# Lysine on the strand: an antibody Fv against a PadR-family regulator

A lysine on a β-strand is the most distinctive feature of this site. It is positively charged, it sits beside the antibody's light chain, and it offers an acidic side chain an obvious partner. Around it lie a strand with a greasy isoleucine and an aspartate, and a helix lined with aromatic residues. The target is a PadR family transcriptional regulator from an unclassified member of the Spirochaetota.

Everything here is computed, not measured: both structures and outcomes come from a model's own judgment of the interface.

Target sequence: MADVMIHEFLLGFIKIYILQYAEKEPVYGKEIHDQLQEYGYKISFGTLYNTFHGFEEKGYLIHEDRNINGKIRKYYTLTDRGKEAFNKAKEKAKELFDALYE

Starting design, heavy then light chain: VH: QVQLPESGPRLVKPSETLSLTCSVSGESIISAISYWTWIRQHPGKGLEWIGNINGLGWSLYSPSLKTRLTISIDTSKNQFYLRLNSATAADTAVYYCARFHHGGYDGGGGEHGFDVWGQGTTVTVSS VL: DIVMTQSPLSLPVTPGEPASISCRSSQSLLDDYDINQLDWYLQKPGQSPQLLIYLASNRASGVPDRFSGSGSGTYFTLKISRVEAEDVGVYYCMQSDYYPKTFGQGTKVEIK

A model of the two together, with the target as the first chain:
């Protein structure tokens, strides 16, 4: 409840972070969860899953089911549509960042 | 309103290739949240998962069938296919296509699982 | 392959009475998100299977509330609080956490 604005900012950061990671290589959700925890962010697995699912609904991500030691793991990859959206988001973020430090 | 009719020959001779088509309507086959799946049911027996494919052509195949199996997709026709080489009597079954839908864990975005099935097509492998 | 064992395999029922089907998996079905990857399907006579319960306890759209699912890890239960004539058919559990996906042997529910 504290810092609703900070919470909403962190959700936006997590979304951008996921897309940035997915541009470089396929993303497994536990890897993102663990990396965010190293930054001091605790995000529930439910919220993380729903974030990936939301990106899939928008067509920005698509997952591959992989056999990893007998378990099915979902690896998310950025689609062409997602790449376009992410590049536009990066451009807007840079514009805002530059304005903030002027 | 998503429908998945199966089609193909009902009789296949031993050693020949079993080939089936699933025609997808009501949803684009390149949907990011769906895996397109073949499942079969031997006479008087339960259900066996055969393999799947998504809109980018990524697939997993049952280990027991992997060496004889190809699942493929044609996005322009909104169809996916089953090809099982070197058929034997053991491949006689009802073949279903099914959508594995990846909905939200809290029910948001629809159900999770095989939520749409075709009507099934019986394939007999006999000399 | 993960073995899914259903009990009983045959379940004669009287309409209006409760029914219960169990499903055991040879490995835990809790995925990395702590969600049980266990579904229940019903195949009515002459029909294709239909989804009843997904992720252990969520009813699929249009499924009456007399159907409920419970359990976690390796042991799961499907319950019908009051069986109706249209509930006859073969019930299957299925796990989707391990490669390949596997079904139980089926439980045939029929009217006595």
């Amino acid at each position: 409840m504290a810092d609703v604005m900070i919470h909403e900012f962190l959700l936006g950061f997590i979304k951008i972070y996921i897309l940035q990671y997915a541009e470089k290589e396929p993303v497994y959700g536990k890897e993102i969860h663990d990396q965010l925890q190293e930054y001091g962010y605790k995000i529930s697995f439910g919220t993380l899953y729903n974030t990936f699912h939301g990106f899939e609904e928008k067509g920005y991500l698509i997952h591959e089911d992989r056999n990893i030691n007998g378990k099915i793991r979902k690896y998310y990859t950025l689609t062409d549509r997602g790449k376009e959206a992410f590049n536009k988001a990066k451009e807007k973020a840079k514009e805002l960042f530059d304005a903030l430090y002027e | 309103q998503v429908q998945l009719p199966e089609s193909g020959p009902r009789l296949v001779k031993p050693s020949e290739t079993l080939s089936l088509t699933c025609s997808v309507s009501g949803e684009s086959i390149i949907s990011a949240i769906s895996y397109w799946t073949w499942i079969r049911q031997h006479p008087g027996k339960g259900l066996e998962w055969i393999g799947n494919i998504n809109g980018l052509g990524w697939s997993l195949y049952s280990p027991s069938l992997k060496t004889r199996l190809t699942i493929s997709i044609d996005t322009s026709k909104n169809q996916f296919y089953l090809r099982l080489n070197s058929a034997t009597a053991a491949d006689t079954a009802v073949y279903y296509c099914a959508r594995f839908h990846h909905g939200g864990y809290d029910g948001g975005g629809g159900e999770h699982g095989f939520d749409v099935w075709g009507q099934g097509t019986t394939v007999t492998v006999s000399s | 392959d993960i073995v899914m064992t259903q009990s009983p395999l045959s379940l004669p029922v009287t309409p209006g009475e409760p029914a219960s089907i169990s499903c055991r998996s040879s490995q835990s079905l809790l995925d990395d998100y702590d969600i049980n990857q266990l579904d229940w399907y019903l195949q009515k006579p002459g029909q294709s299977p239909q989804l009843l319960i997904y992720l252990a306890s969520n009813r699929a759209s249009g499924v009456p509330d007399r159907f409920s699912g419970s359990g976690s890890g390796t042991y799961f239960t499907l319950k019908i609080s009051r069986v109706e004539a249209e509930d006859v058919g073969v019930y299957y559990c299925m796990q989707s956490d391990y490669y390949p996906k596997t079904f139980g042997q089926g439980t045939k529910v029929e009217i006595k």

Residues are numbered sequentially along each chain shown. H: and L: mark the binder's heavy and light chains; residues without a prefix belong to the target.

In the starting design, L:Asp97 forms a salt bridge with Lys71, the lysine above. H:Tyr35 hydrogen-bonds to the backbone of His63 and Asp65, H:Leu56 packs on Ile62, and CDR-H3 meets the helix at Tyr49 and His53. Each round changes the best design so far.

## Where CDR-H3 and CDR-L1 meet the target

Round 1 combines H:H102Y in CDR-H3 with L:Y33L in CDR-L1. The pair is computed to be favorable and becomes the best design so far. H:His102 hydrogen-bonds to His63 and Lys74; H:Tyr102 instead packs on both and hydrogen-bonds to Asp65, while its backbone bond to His53 stays. L:Leu33 keeps the packing on Phe45 and Tyr49 and adds Gly29, and neighboring L:Asp32 now bonds to the backbone of Gly29 and Lys30. Tyrosine's larger aromatic ring probably helps at H:102, but the two changes are not separated.

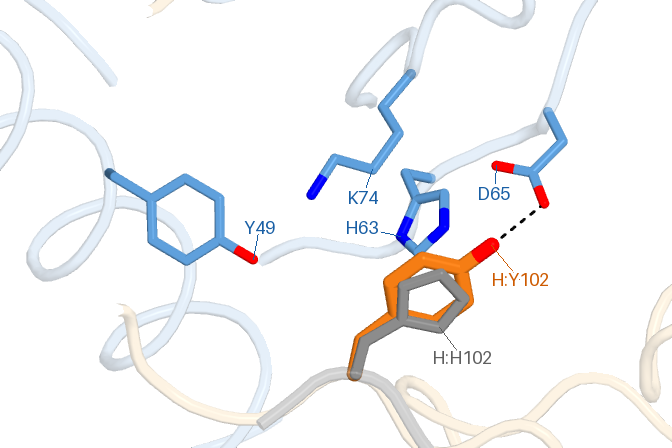
Close-up of H:H102Y with target residues Tyr49, His63, Asp65 and Lys74; the old side chain is gray, the new one orange and the target blue. Dashes in these pictures mark polar contacts in a single prediction; a bond that most other predictions lack is treated as absent in the text.

Round 2 makes three heavy-chain changes, H:I33L in CDR-H1, H:G55F in CDR-H2 and H:Y105R in CDR-H3. Together they are computed to be favorable, and all three are carried forward. H:Leu33 packs on Glu57 as well as Glu56. H:Gly55 has no steady contact, whereas H:Phe55 packs on Ile62, a sensible match of greasy surfaces. H:Arg105 still packs on Gly46 and Tyr49, though the backbone bond to Asn50 is gone. Which change matters most is unknown.

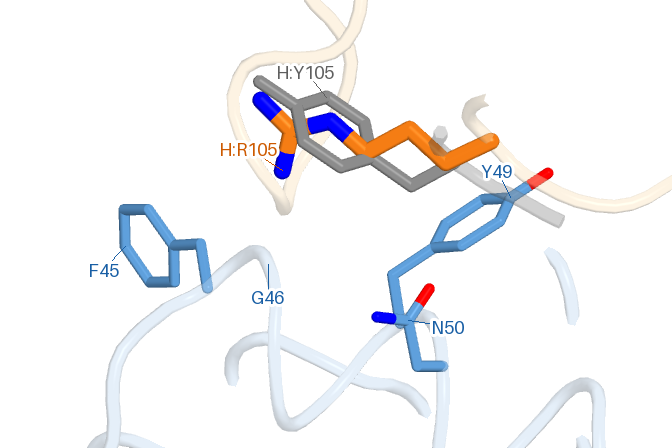
Close-up of H:Y105R with target residues Phe45, Gly46, Tyr49 and Asn50.

## The strand under CDR-H1 and CDR-H2

Round 3 brings together H:Y35H in CDR-H1, H:W58H in CDR-H2 and L:Y99N in CDR-L3. This set is computed to be unfavorable, so the best design so far stands. H:His35 keeps a bond to the backbone of His63 but loses the bond to Asp65, possibly because histidine is shorter than tyrosine. H:His58 touches only Glu64, where tryptophan also covers Ile62 and His63. L:Asn99 keeps its backbone pairing with Gly70 and its packing on Asn67, and adds Ile72. The pose shifts too, so blame cannot be assigned to one change.

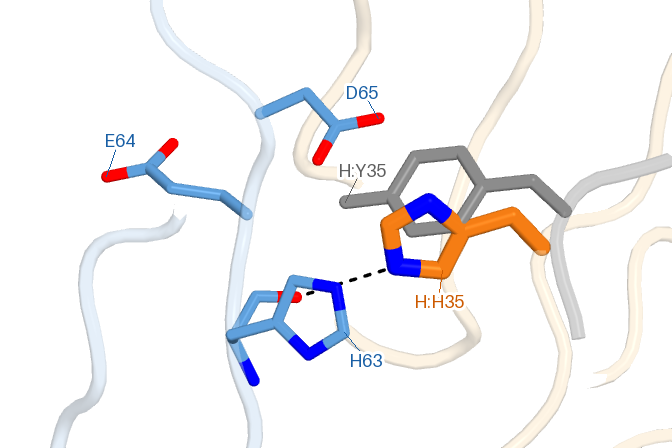
Close-up of H:Y35H with target residues His63, Glu64 and Asp65.

Round 4 pairs H:F55G in CDR-H2 with L:L33Y in CDR-L1, undoing two earlier changes. It is computed to be unfavorable and is not kept. H:Gly55 gives up the packing on Ile62, having no side chain to offer. L:Tyr33 gains Leu48 but leaves Gly29, and L:Asp32 swaps its bonds to the backbone of Gly29 and Lys30 for one to Tyr28. H:Tyr102 also loses its backbone bond to His53. Either change could carry the cost.

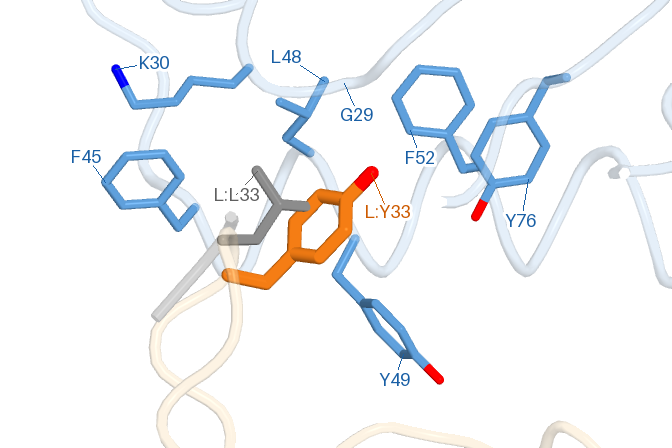
Close-up of L:L33Y with target residues Gly29, Lys30, Phe45, Leu48, Tyr49, Phe52 and Tyr76.

## The light chain beside Lys71

Round 5 joins L:L33Y to L:Y99F in CDR-L3. The result is computed to be unfavorable; both are dropped. L:Phe99 differs from tyrosine only by a missing hydroxyl, and it keeps the packing on Asn67 and the backbone pairing with Gly70. At L:33 the Gly29 contact goes again, along with both L:Asp32 backbone bonds and the L:Leu30 backbone bond to Lys71. That points toward L:33 as the likelier source, without proving it.

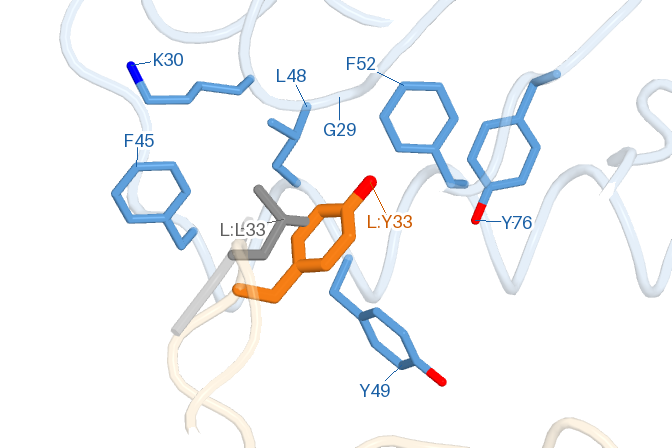
Close-up of L:L33Y with target residues Gly29, Lys30, Phe45, Leu48, Tyr49, Phe52 and Tyr76.

## The glycines of CDR-H3

Round 6 places H:G103P and H:G109N in the same loop. The combination is computed to be strongly unfavorable, and the best design so far is unchanged. H:Gly103 makes backbone bonds to Tyr49 and His53; H:Pro103 keeps only the one to His53. Proline's rigid ring probably suits this spot poorly. H:109 lies at the edge of the contact and merely grazes the target before and after, so its share is unclear.

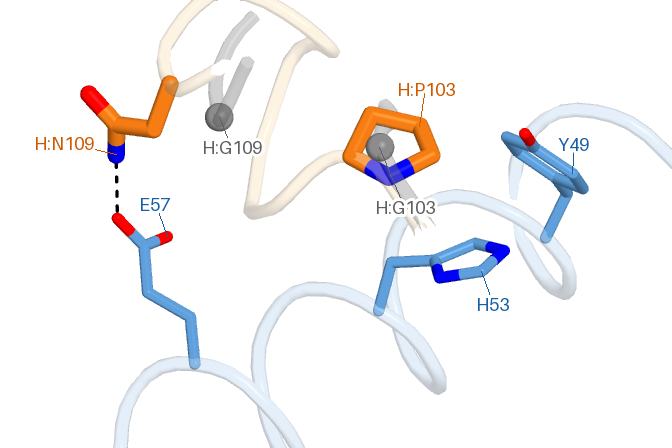
Close-up of H:G103P and H:G109N with target residues Tyr49, His53 and Glu57.

Round 7 tests H:N52D in CDR-H2, H:G104K in CDR-H3 and L:Y98V in CDR-L3. As a set they are computed to be neutral, and none is carried forward. H:Asp52 sits near Asp65, a like charge that should not help. H:Lys104 trades a backbone bond to His53 for packing on Asn50 and His53. L:Val98 only skims the strand where tyrosine packs on Lys71. Small gains and losses may cancel, but the contacts cannot show that.

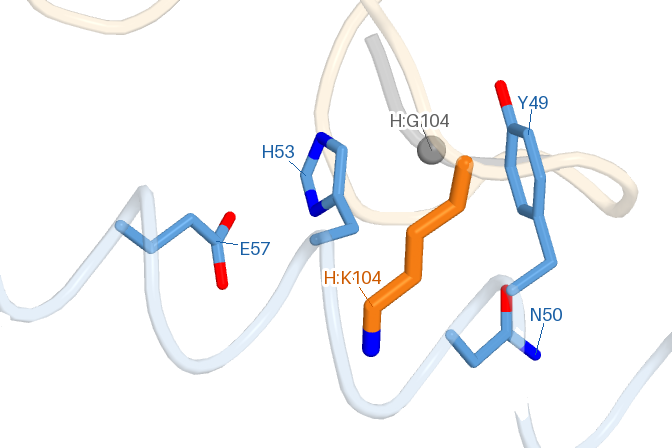
Close-up of H:G104K with target residues Tyr49, Asn50, His53 and Glu57.

Round 8 puts H:G103Y in CDR-H3 alongside L:D32K in CDR-L1. This is computed to be strongly unfavorable, and the changes are discarded. The model does not place either new side chain reliably, so the new contacts cannot be read. Before the change, H:Gly103 bonds through its backbone to Tyr49 and His53, and L:Asp32 packs on Lys30 and bonds to its backbone. Lysine there would put positive charge beside positive charge, a likely part of the problem.

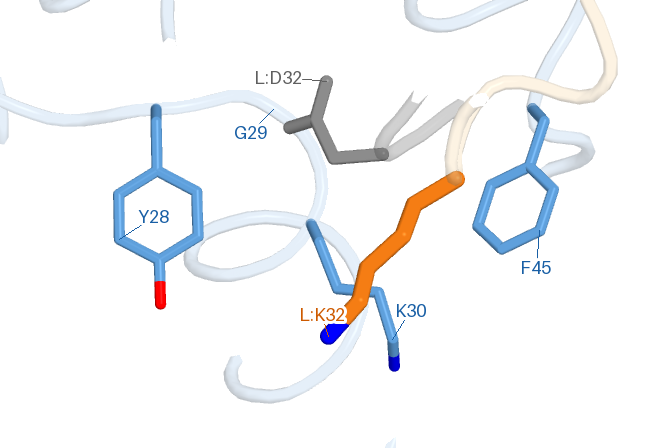
Close-up of L:D32K, laid onto the earlier design's pose, with target residues Tyr28, Gly29, Lys30 and Phe45.

## Charge, bulk and the strand edge

Round 9 sets L:L33Y beside L:D97L in CDR-L3. The pair is computed to be unfavorable and goes no further. L:Leu97 retains the backbone pairing with Ile72 but loses the salt bridge to Lys71, as an uncharged side chain must. L:Tyr33 again leaves Gly29, and L:Asp32 again drops its bonds to the Gly29 and Lys30 backbone. Both losses plausibly contribute.

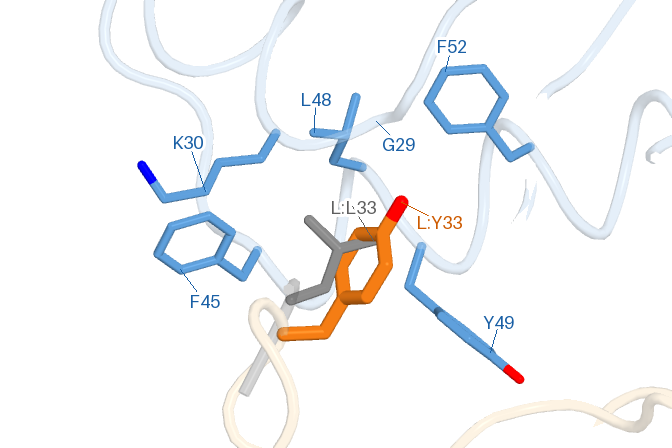
Close-up of L:L33Y with target residues Gly29, Lys30, Phe45, Leu48, Tyr49 and Phe52.

Round 10 gathers H:Y102T and H:G104R in CDR-H3 with L:S28F in CDR-L1. It is computed to be strongly unfavorable, leaving the best design so far in place. H:Thr102 still packs on His63, yet loses Lys74 and the bond to Asp65; its small side chain has no ring to spread over them. H:Arg104 packs on Asn50 and His53, and L:Phe28 only brushes Lys71, as serine does. The loss at H:102 is the clearest candidate.

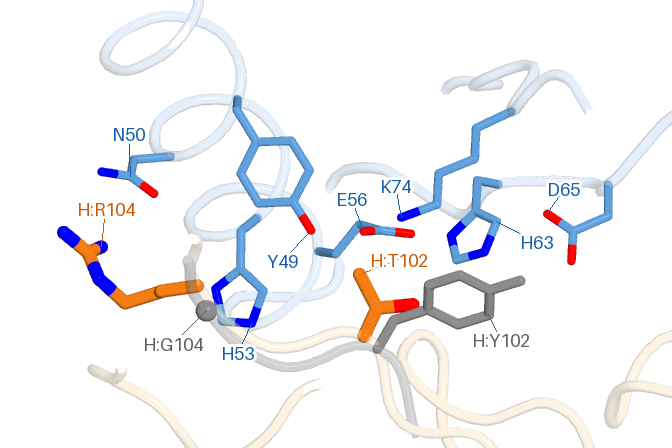
Close-up of H:Y102T and H:G104R with target residues Tyr49, Asn50, His53, Glu56, His63, Asp65 and Lys74.

Round 11 applies H:L60M in CDR-H2, L:L30V in CDR-L1 and L:Y98M in CDR-L3. Computed to be strongly unfavorable, the trio is rejected. H:Met60 loses its packing on Asp65, L:Val30 keeps the backbone bond to Lys71, and L:Met98 moves from Lys71 to Gly70. Nearby, L:Tyr99 abandons Asn67 and its backbone pairing with Gly70 for Asp65 and Ile72. This disturbed strand edge may explain the drop, but no single change can be blamed.

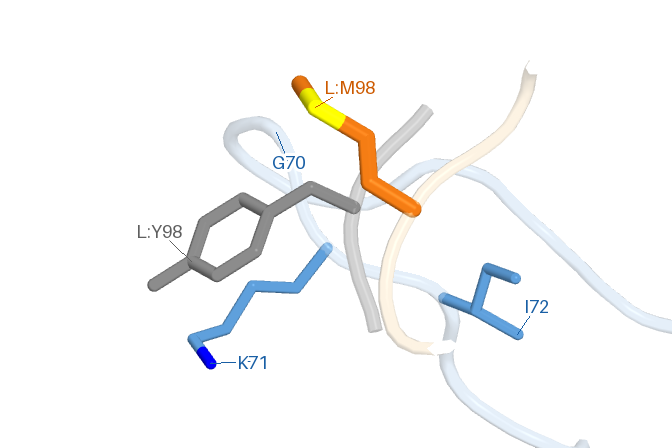
Close-up of L:Y98M with target residues Gly70, Lys71 and Ile72.

Round 12 couples H:L60Y in CDR-H2 with H:G109N in CDR-H3. The outcome is computed to be unfavorable, so neither stays. On paper the contacts improve: H:Tyr60 packs on and hydrogen-bonds to Asn67 instead of packing on Asp65, and H:Asn109 bonds to His53 and Glu57. H:Tyr35 does lose its bond to the His63 backbone. The contacts do not account for the result.

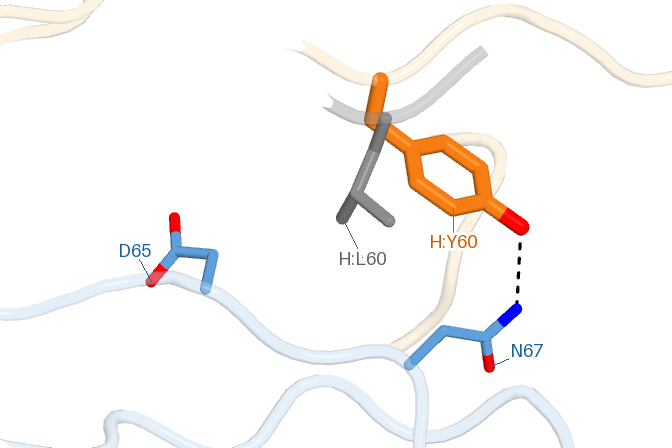
Close-up of H:L60Y with target residues Asp65 and Asn67.

Round 13 has two CDR-L3 changes, L:Y99N and L:K101R. They are computed to be favorable and enter the best design so far. L:Asn99 holds its backbone pairing with Gly70 and its packing on Asn67 while adding Ile72. L:Lys101 packs on Ile72; L:Arg101 forms a salt bridge with Asp65 instead, a natural pairing of opposite charges. L:Asn99 also appears in the unfavorable round 3, so its own effect remains open.

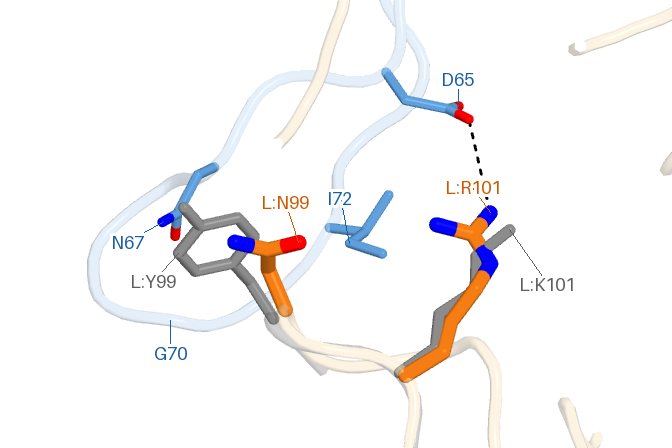
Close-up of L:Y99N and L:K101R with target residues Asp65, Asn67, Gly70 and Ile72.

## Back to the heavy chain and the helix

Round 14 introduces H:L33Y in CDR-H1, H:L56Q in CDR-H2 and L:Y98L in CDR-L3. The set is computed to be strongly unfavorable and is abandoned. H:Tyr33 gains a bond to the Glu57 backbone but loses His53. H:Gln56 still packs on Ile62, though a polar side chain is probably a poorer match there. L:Leu98 keeps its contacts with Gly70 and Lys71. The contacts hardly explain so large a drop.

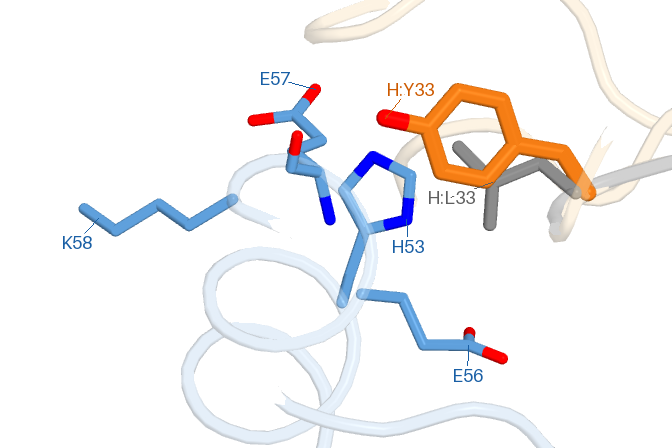
Close-up of H:L33Y with target residues His53, Glu56, Glu57 and Lys58.

Round 15 returns to H:W58H in CDR-H2, now with L:S28E in CDR-L1. The two are computed to be neutral, and the best design so far is retained. H:His58 again holds only Glu64, giving up Ile62 and His63. L:Glu28 grazes Lys71 without forming a salt bridge. H:Phe55 and H:Leu56 still cover Ile62, which may soften the loss of tryptophan.

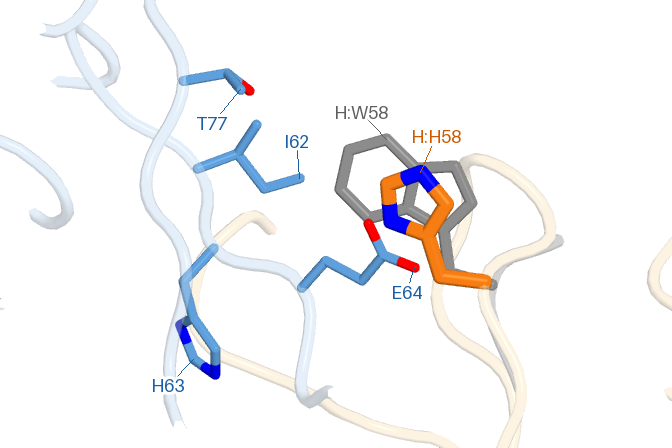
Close-up of H:W58H with target residues Ile62, His63, Glu64 and Thr77.

Round 16 repeats H:W58H, this time beside L:I35L in CDR-L1. Again the change is computed to be neutral and is not adopted. L:Leu35 packs on Tyr49 just as isoleucine does, as expected of two greasy side chains of equal size. H:His58 behaves as before, and H:Tyr35 loses its bond to the His63 backbone without a visible penalty.

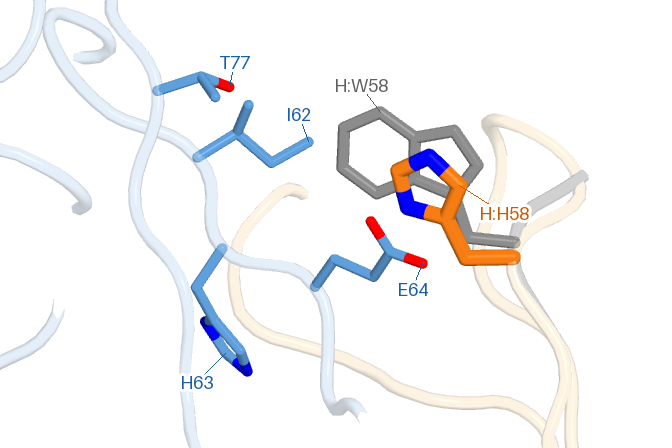
Close-up of H:W58H with target residues Ile62, His63, Glu64 and Thr77.

Round 17 links H:R105Q in CDR-H3 to L:D31K in CDR-L1. It is computed to be strongly unfavorable, and the best design so far remains. H:Gln105 exchanges packing on Gly46 and Tyr49 for a hydrogen bond to Tyr28. L:Asp31 skirts Lys71, and L:Lys31 has no steady contact; like charges may discourage it. The whole pose differs, so a contact-by-contact explanation is unsafe.

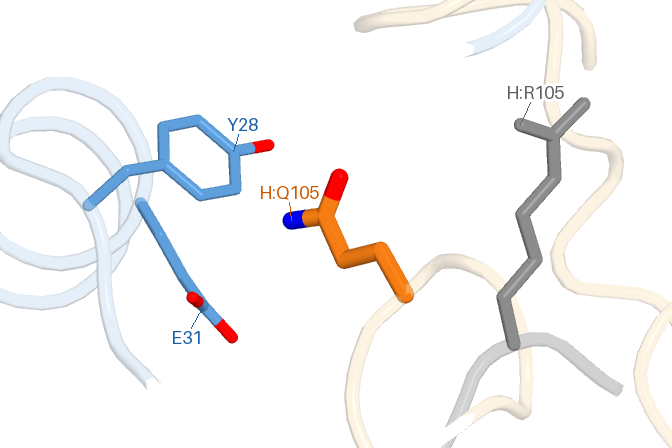
Close-up of H:R105Q, with the old binder laid onto the new pose, and target residues Tyr28 and Glu31.

## The overall best

The design from round 13 is the overall best, and is computed to be strongly favorable relative to the start. It carries H:I33L, H:G55F, H:H102Y, H:Y105R, L:Y33L, L:Y99N and L:K101R.

Final design, heavy then light chain: VH: QVQLPESGPRLVKPSETLSLTCSVSGESIISALSYWTWIRQHPGKGLEWIGNINFLGWSLYSPSLKTRLTISIDTSKNQFYLRLNSATAADTAVYYCARFHYGGRDGGGGEHGFDVWGQGTTVTVSS VL: DIVMTQSPLSLPVTPGEPASISCRSSQSLLDDLDINQLDWYLQKPGQSPQLLIYLASNRASGVPDRFSGSGSGTYFTLKISRVEAEDVGVYYCMQSDYNPRTFGQGTKVEIK

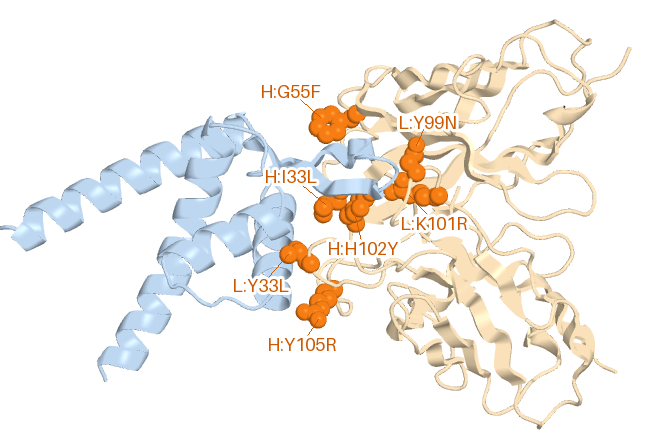
The whole final complex, with the target pale blue, the binder pale orange and the side chains that differ from the start as orange spheres.

## What this target wants from a binder

On the strand, the predictions favor a greasy cover for Ile62, from H:Phe55 and H:Leu56, and a tyrosine at H:102 to span His63, Lys74 and Asp65. H:Tyr35 reads the strand's backbone and is best left alone, though its one replacement comes in a mixed round. H:Trp58 looks replaceable by histidine.

On the helix side, the predictions favor leucine at L:33. Tyrosine there accompanies an unfavorable outcome each time it returns, always with a partner change, and each time L:Asp32 loses its bonds to the Gly29 and Lys30 backbone. H:Gly103 is best kept as glycine: proline and tyrosine both appear only in strongly unfavorable rounds. H:Arg105 belongs to a favorable set, but its own value is not isolated.

Charge should complement the target: acidic at L:32 and L:97, near Lys30 and Lys71, and arginine at L:101 to meet Asp65. What to avoid is lysine at L:32, loss of the acid at L:97, and a small side chain at H:102. Evidence at H:60 and L:98 is mixed with other changes, so keeping leucine and tyrosine there is caution, not a proven rule.